A methionine on one of the target's helices marks this site, with several phenylalanines and acidic residues nearby. The target is an Activator of Hsp90 ATPase homologue 1/2-like C-terminal domain-containing protein from Bacteroidota, and the binder is a nanobody. Nothing here is measured: all structures and effects on binding are computed.

Target: MITKETVFTKDTENKKITVVRSFDAPLADVWEAWTNPEILDKWWAPKPYRAETREMNFTEGGRWIYAMIGPQGDSSLCKEEFRTIVTEESITNKVSFCDEAYNDNPDFPLMYWNKGFAANGDATTVNIEINFDSEQDLQTIITMGFEEGFKMGLGNLDELLSSRD

Starting nanobody: ELQLVESGGGLVQAGGSLTVSCAASGFTFRAYIMGWSRQAPGKERELVAYILSPRQIYYEDTVKGRFTISRDNAKNTLYLQMNSLKPEDTAMYYCARGSVFSPDDQYWGQGTQVTVSG

Structure prediction before any mutation:
Amino acid sequence: MITKETVFTKDTENKKITVVRSFDAPLADVWEAWTNPEILDKWWAPKPYRAETREMNFTEGGRWIYAMIGPQGDSSLCKEEFRTIVTEESITNKVSFCDEAYNDNPDFPLMYWNKGFAANGDATTVNIEINFDSEQDLQTIITMGFEEGFKMGLGNLDELLSSRD
Amino acid sequence: ELQLVESGGGLVQAGGSLTVSCAASGFTFRAYIMGWSRQAPGKERELVAYILSPRQIYYEDTVKGRFTISRDNAKNTLYLQMNSLKPEDTAMYYCARGSVFSPDDQYWGQGTQVTVSG
């Protein structure tokens, strides 16, 4: 039995966040859940927010544009630009808030993600490193509620994977 | 102590202008979505506007072009400039704080009354 605990580590000195979470599901299923926009829309946003994909081109040089929509209709737009993709192994991408023309919003920090996926028996471990340009950028993202929100999203995925079949 | 204190409400003639403000304390103001909601007697509270940054501002359709939301992060203050006011804008106006990523982290002030006559 793989523990479902999320290990969320803030390393302000090195301007990074590390997240490790295991899922009781095969590698292929976890990979699909992190890369298929129809599945991402079901789990990515912490409830009662929801994710709504506007554009997804899952390839190196492509991007994922989505809205995170609150219960009052309030929303923010996020953009992930894929840098490297190694199927069922890793994804690196830049994440930014963006405007309605999908341009980066310079008022908010950039995040540089490296997501690793590895089978561990019948389970899958996802290891995420998020780097920032400065300690202030990291602290801004944390103060915006990222730790709590992302943990809630990972819990949504755990529930989704448990309810299959 | 987290506080949102609205002020600047009052009685104004139709077609007039009014600015309400919200003084915030007890949290890192610049990291939160800030907004205004309003509630008229006998009606449900409705979102008027919210602001994440100068580049991410949202208005309810009925106030677009008449109302301007802004924030001064140095003064921890949120503003709503209301122009071309109509009697249907009469309501209690509430300052609202929301987290970008954590939906359970929401807070509202006690409100300031705006009454539009004529």

Numbering is sequential along each chain, with no antibody scheme. Each round mutates the running best, initially the starting nanobody.

Round 1. Binder Q56, in CDR2, hydrogen-bonds to target C98 and N105, while CDR3's F101 rests against target M68, F97, M144, G145 and F146. Is Q56H/F101N a gain, a loss or neutral for binding?

Result: A predicted loss. The variant has no reliable pose. Removing the aromatic ring is a plausible cause, but the two mutations are not separated.

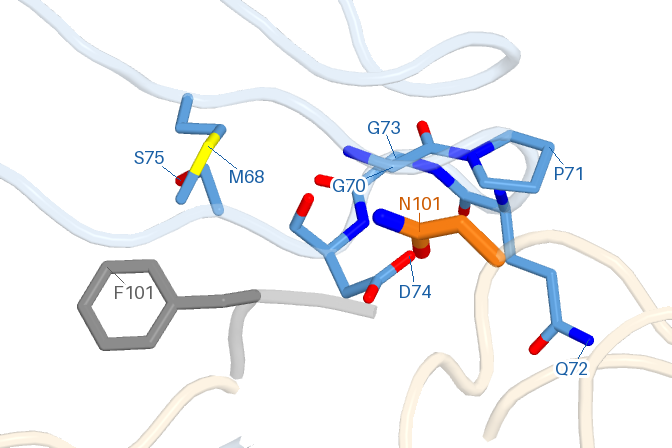
F101N laid onto the earlier pose near target M68, Q72 and D74, with the old side chain gray, the new one orange and target residues blue. In every panel, a dashed line is a polar contact in that particular model; only those that persist from model to model count as bonds in the text.

Round 2. In CDR1, A31 touches target T143; in CDR3, G98 has no steady contact. Would you keep A31L/G98K or drop it?

Result: Keep it; predicted binding improves, making this the running best. Binder L31 meets target F108, T140 and M144, and binder K98 forms a hydrogen bond to target Q72 and a salt bridge with D74. Either mutation could be responsible.

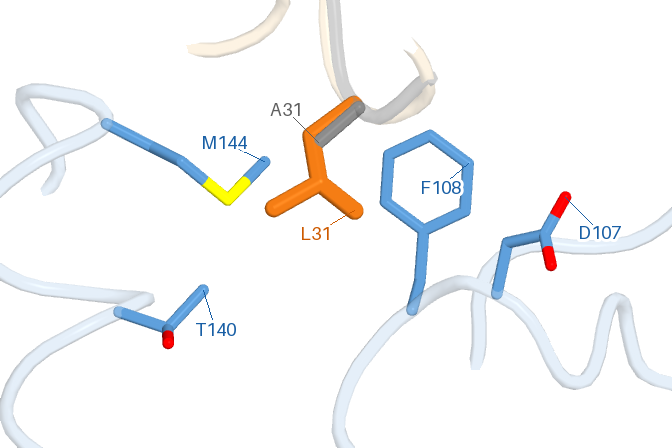
A31L near target F108, T140 and M144, with the old binder laid onto the new pose.

Round 3. Binder Q56 now only grazes target S76, L77, C98 and E100. Plainly, does Q56W help or harm binding?

Result: Neither, really, in the prediction, so Q56 stays. Tryptophan lies against target S76 and F97 and hydrogen-bonds to the S75 backbone. Binder R55 loses its salt bridge with target D99, so gains and losses may cancel.

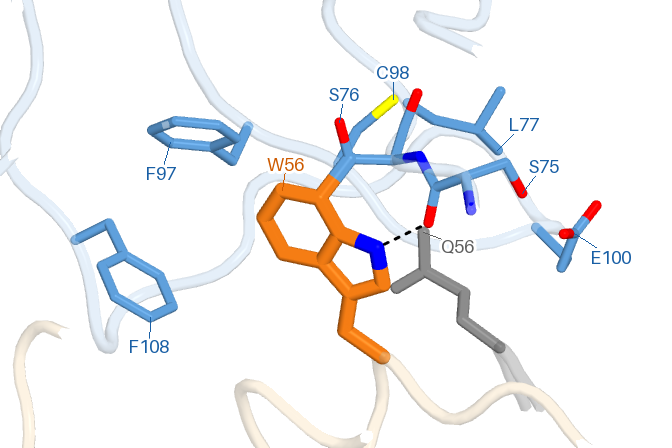
Q56W beside target S75, S76 and F97.

Round 4. Binder L31 contacts target F108, T140 and M144. Statement: L31I would impair recognition of the target. True?

Result: Not true; predicted recognition stays steady, and L31 remains. Isoleucine touches target T143 and M144, suggesting that this surface accepts either branching pattern.

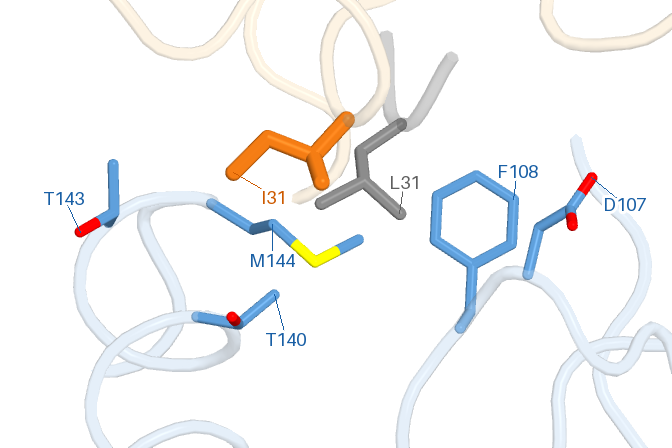
L31I near target F108, T143 and M144.

Round 5. In CDR3, S99 hydrogen-bonds to the backbone of target M144. Is binding impaired by S99D?

Result: Yes, predicted binding is severely impaired, so S99 stays. No dependable pose emerges. Charged aspartate cannot donate a hydrogen bond as serine does, and probably fits poorly against the target's backbone.

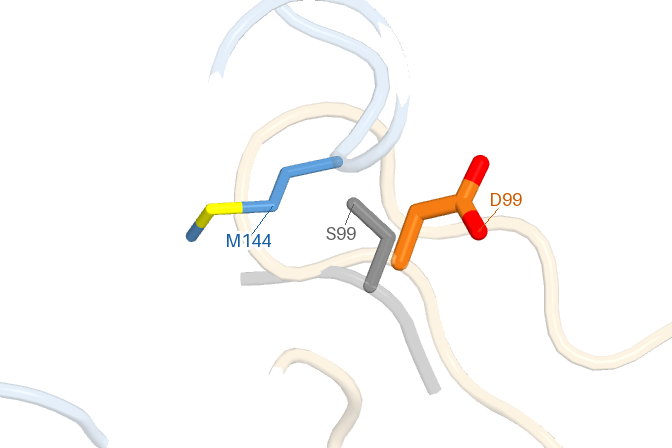
S99D beside target M144.

Round 6. In CDR2, L52 sits against target S76 and F108. How would you label L52I: gain, loss or neutral?

Result: Neutral for predicted binding, leaving the running best unchanged. Isoleucine reaches the same target residues, as suits a side chain of similar size and character.

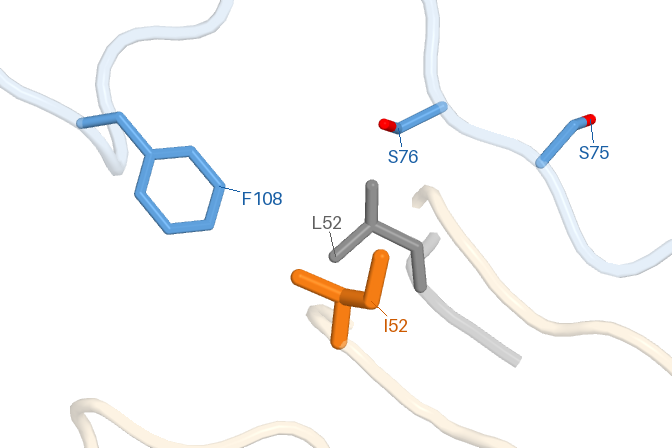
L52I near target S75, S76 and F108.

Round 7. In CDR3, D105 makes no lasting contact with the target. Would you keep D105Y or drop it?

Result: Drop it; predicted binding suffers. The variant cannot be placed with confidence, and contacts do not explain the loss. Aspartate might support the loop's shape.

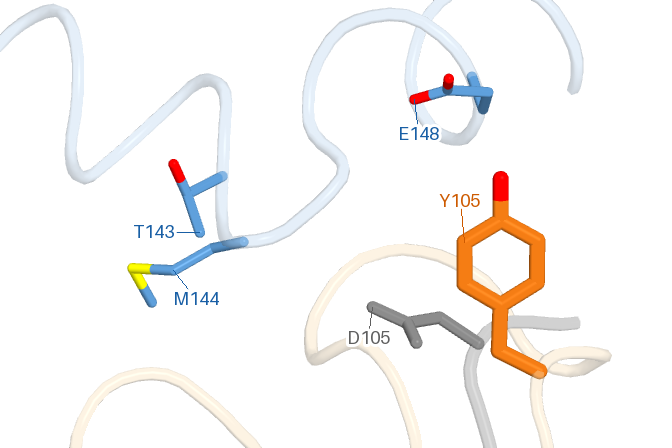
D105Y with target T143, M144 and E148.

Round 8. In CDR3, S102 brushes target G145, E148 and G149. Does S102R help or harm binding?

Result: It helps predicted binding and joins the running best. Arginine lies against target E148. Its positive charge probably complements the glutamate, although no salt bridge is modelled.

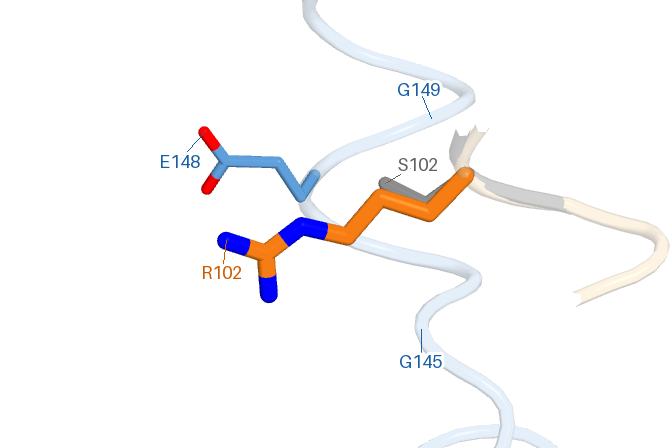
S102R beside target G145, E148 and G149.

Round 9. In CDR3, D104 has only a glancing contact with target M152. Statement: D104V would impair recognition. True?

Result: True, predicted recognition is impaired, and D104 stays. Valine picks up target P48, and binder R102 adds target G145, so the contacts leave this loss unexplained.

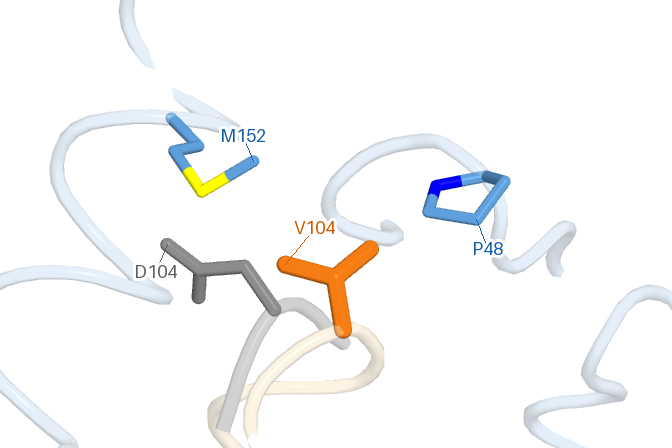
D104V near target P48 and M152.

Round 10. Binder L31 currently leans on target F108 and M144. Is binding impaired by the reversion L31A?

Result: No, predicted binding is preserved, and the running best retains L31. Alanine returns to target T143, while binder R30 gains a hydrogen bond to target T140. Leucine appears dispensable, pointing to G98K as the likelier source of round 2's gain.

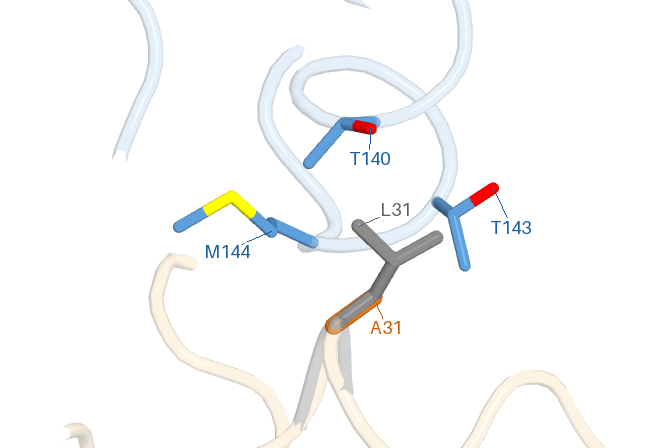
L31A near target T140, T143 and M144, with the old binder laid onto the new pose.

Round 11. Binder L52 still contacts target S76 and F108. Is L52D a gain, a loss or neutral?

Result: A predicted gain, carried into the running best. Aspartate merely skims target S75, so its own contacts explain little. Binder S53 regains a hydrogen bond to target N105, binder P54 meets target D99 as R55 loses its bridge there, and binder Y32 reaches target M144. The benefit may come from the loops settling differently.

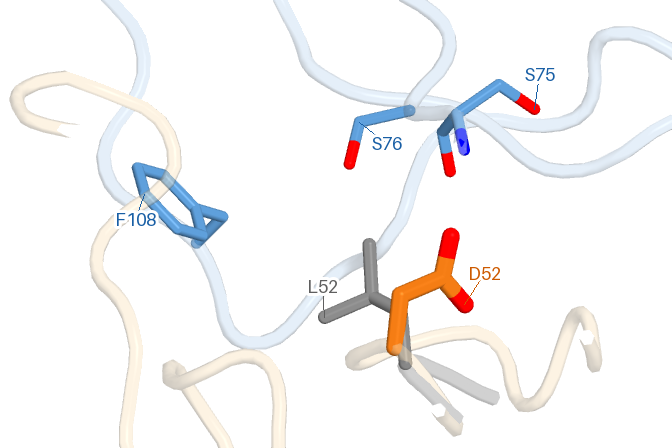
L52D near target S75, S76 and F108.

Round 12. Binder L31 touches target D107, F108 and M144, and CDR2's S53 hydrogen-bonds to target N105. Would you keep L31W/S53L or drop it?

Result: Drop it; predicted binding suffers badly. Tryptophan contacts target T140 and M144 and hydrogen-bonds to the D107 backbone, while the new leucine meets target F108. The lost bond to target N105 or tryptophan's bulk could be responsible; neither is tested alone.

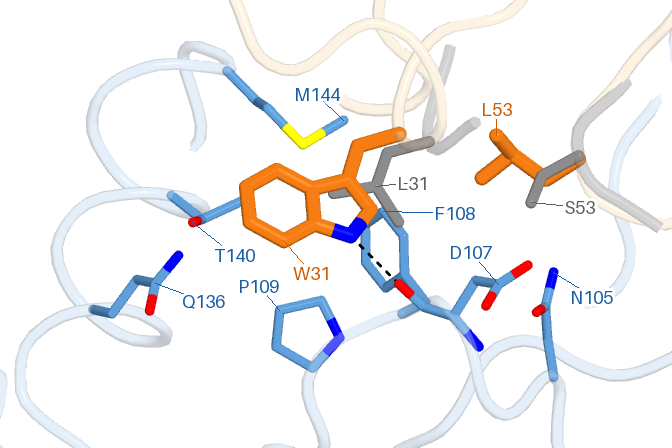
L31W/S53L among target N105, D107, F108, T140 and M144.

Round 13. Binder F101 nestles among target F97, F108, M111, I141, M144, G145 and F146. Plainly, does F101K help or harm?

Result: It harms predicted binding, so F101 stays. The nanobody adopts a different pose, with lysine at target P37 and E38. The hydrophobic pocket probably disfavors a buried charge.

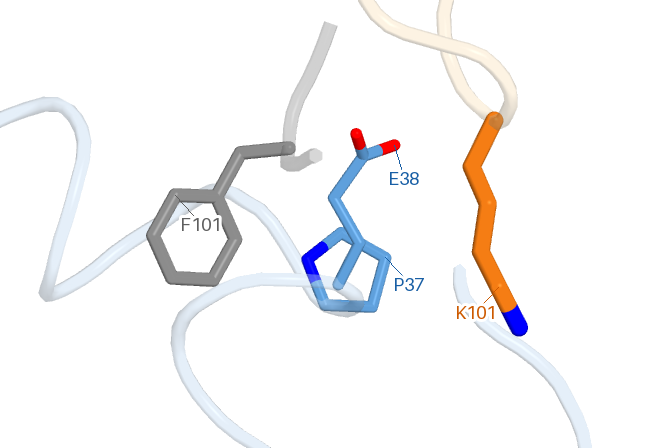
F101K near target P37 and E38, with the old binder laid onto the new pose.

Round 14. Binder R102 lies along target G145 and E148. Statement: R102D would impair recognition. True?

Result: True, recognition is predicted to weaken, and R102 remains. Aspartate keeps both contacts but brings a negative charge close to target E148. With arginine outranking both serine and aspartate, charge likely matters here.

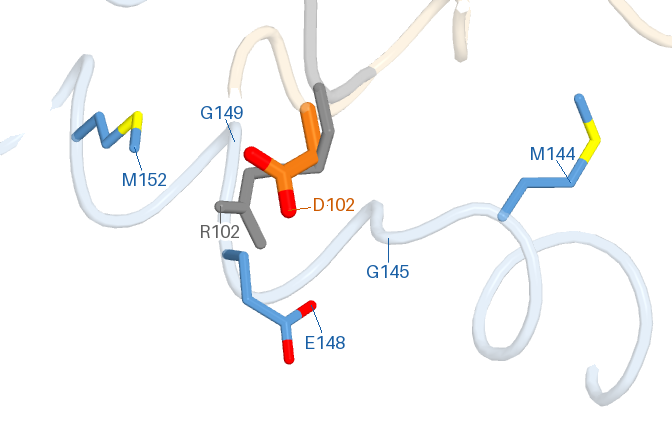
R102D beside target G145 and E148.

Round 15. Binder K98 hydrogen-bonds to target Y49 and forms a salt bridge with target D74. Is binding impaired by K98G?

Result: Yes, greatly impaired in the prediction, so K98 stays. No trustworthy pose is found. This reversion isolates the lysine, whose value probably lies in those polar contacts, though glycine may also loosen the loop.

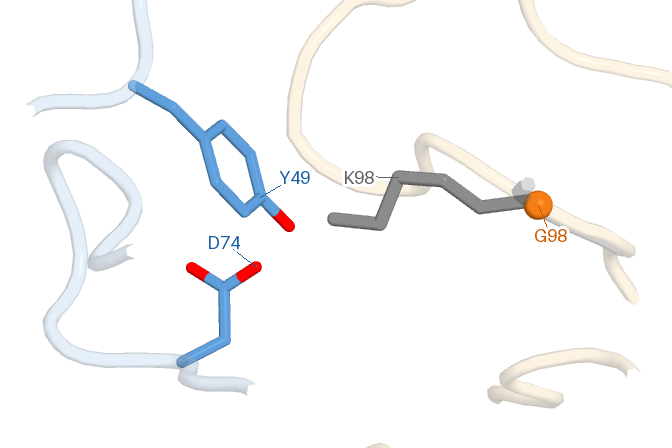
K98G laid onto the earlier pose near target Y49 and D74.

Round 16. Binder S99 still holds its hydrogen bond to the target's M144 backbone. How would you label S99Y: gain, loss or neutral?

Result: A large predicted loss, and S99 is retained. The pose is uncertain. Since aspartate also fares badly, the position seems to need a small, uncharged hydrogen-bonding side chain.

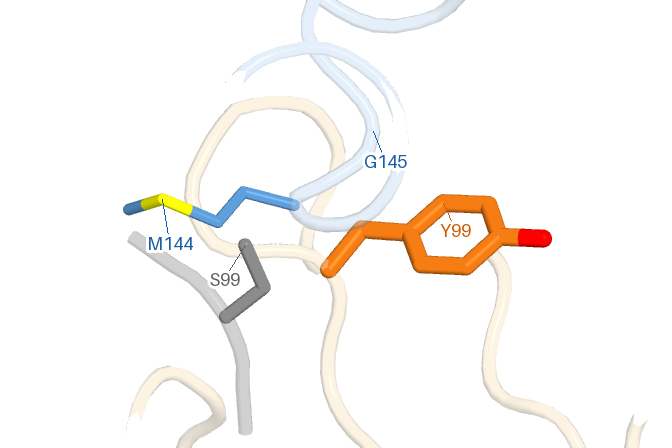
S99Y beside target M144 and G145.

Round 17. In CDR2, Y50 rests on target D74. Would you keep Y50N or drop it?

Result: Either way; predicted binding hardly shifts, and Y50 stays. Asparagine hydrogen-bonds to target D74, perhaps making up for the missing ring.

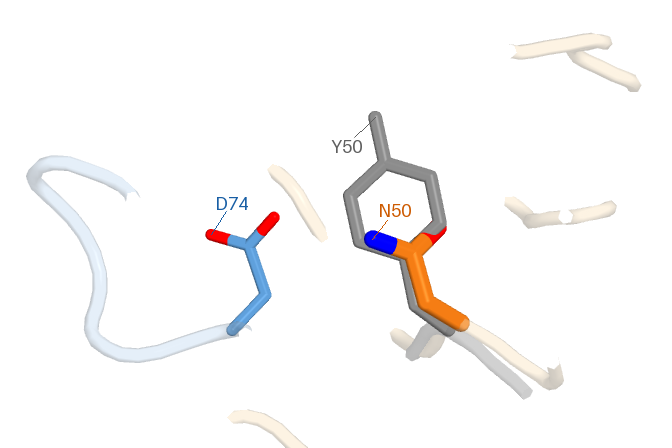
Y50N beside target D74.

The best design overall carries A31L/L52D/G98K/S102R. Its predicted binding ranks far above the start's, with moderate confidence in the modelled interface.

Final nanobody: ELQLVESGGGLVQAGGSLTVSCAASGFTFRLYIMGWSRQAPGKERELVAYIDSPRQIYYEDTVKGRFTISRDNAKNTLYLQMNSLKPEDTAMYYCARKSVFRPDDQYWGQGTQVTVSG

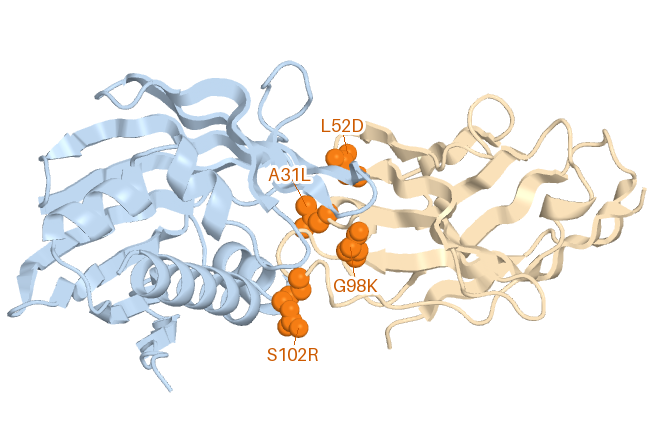
The final complex, with the target pale blue, the binder pale orange and side chains that differ from the start as orange spheres.

What does this target want from a binder? The predictions favor an interface carried by CDR3: phenylalanine at 101 in the hydrophobic pocket beside target M144, a small serine at 99 bonding to that methionine's backbone, and positive side chains at 98 and 102 facing target D74 and E148. They also favor aspartate at binder positions 52, 104 and 105, for reasons direct contacts leave unclear. Binder positions 31, 50 and 56 tolerate the single mutations tried.

The predictions argue against bulk or negative charge at binder position 99, lysine at 101, an acid at 102, removing the lysine at 98, and the pairs Q56H/F101N and L31W/S53L.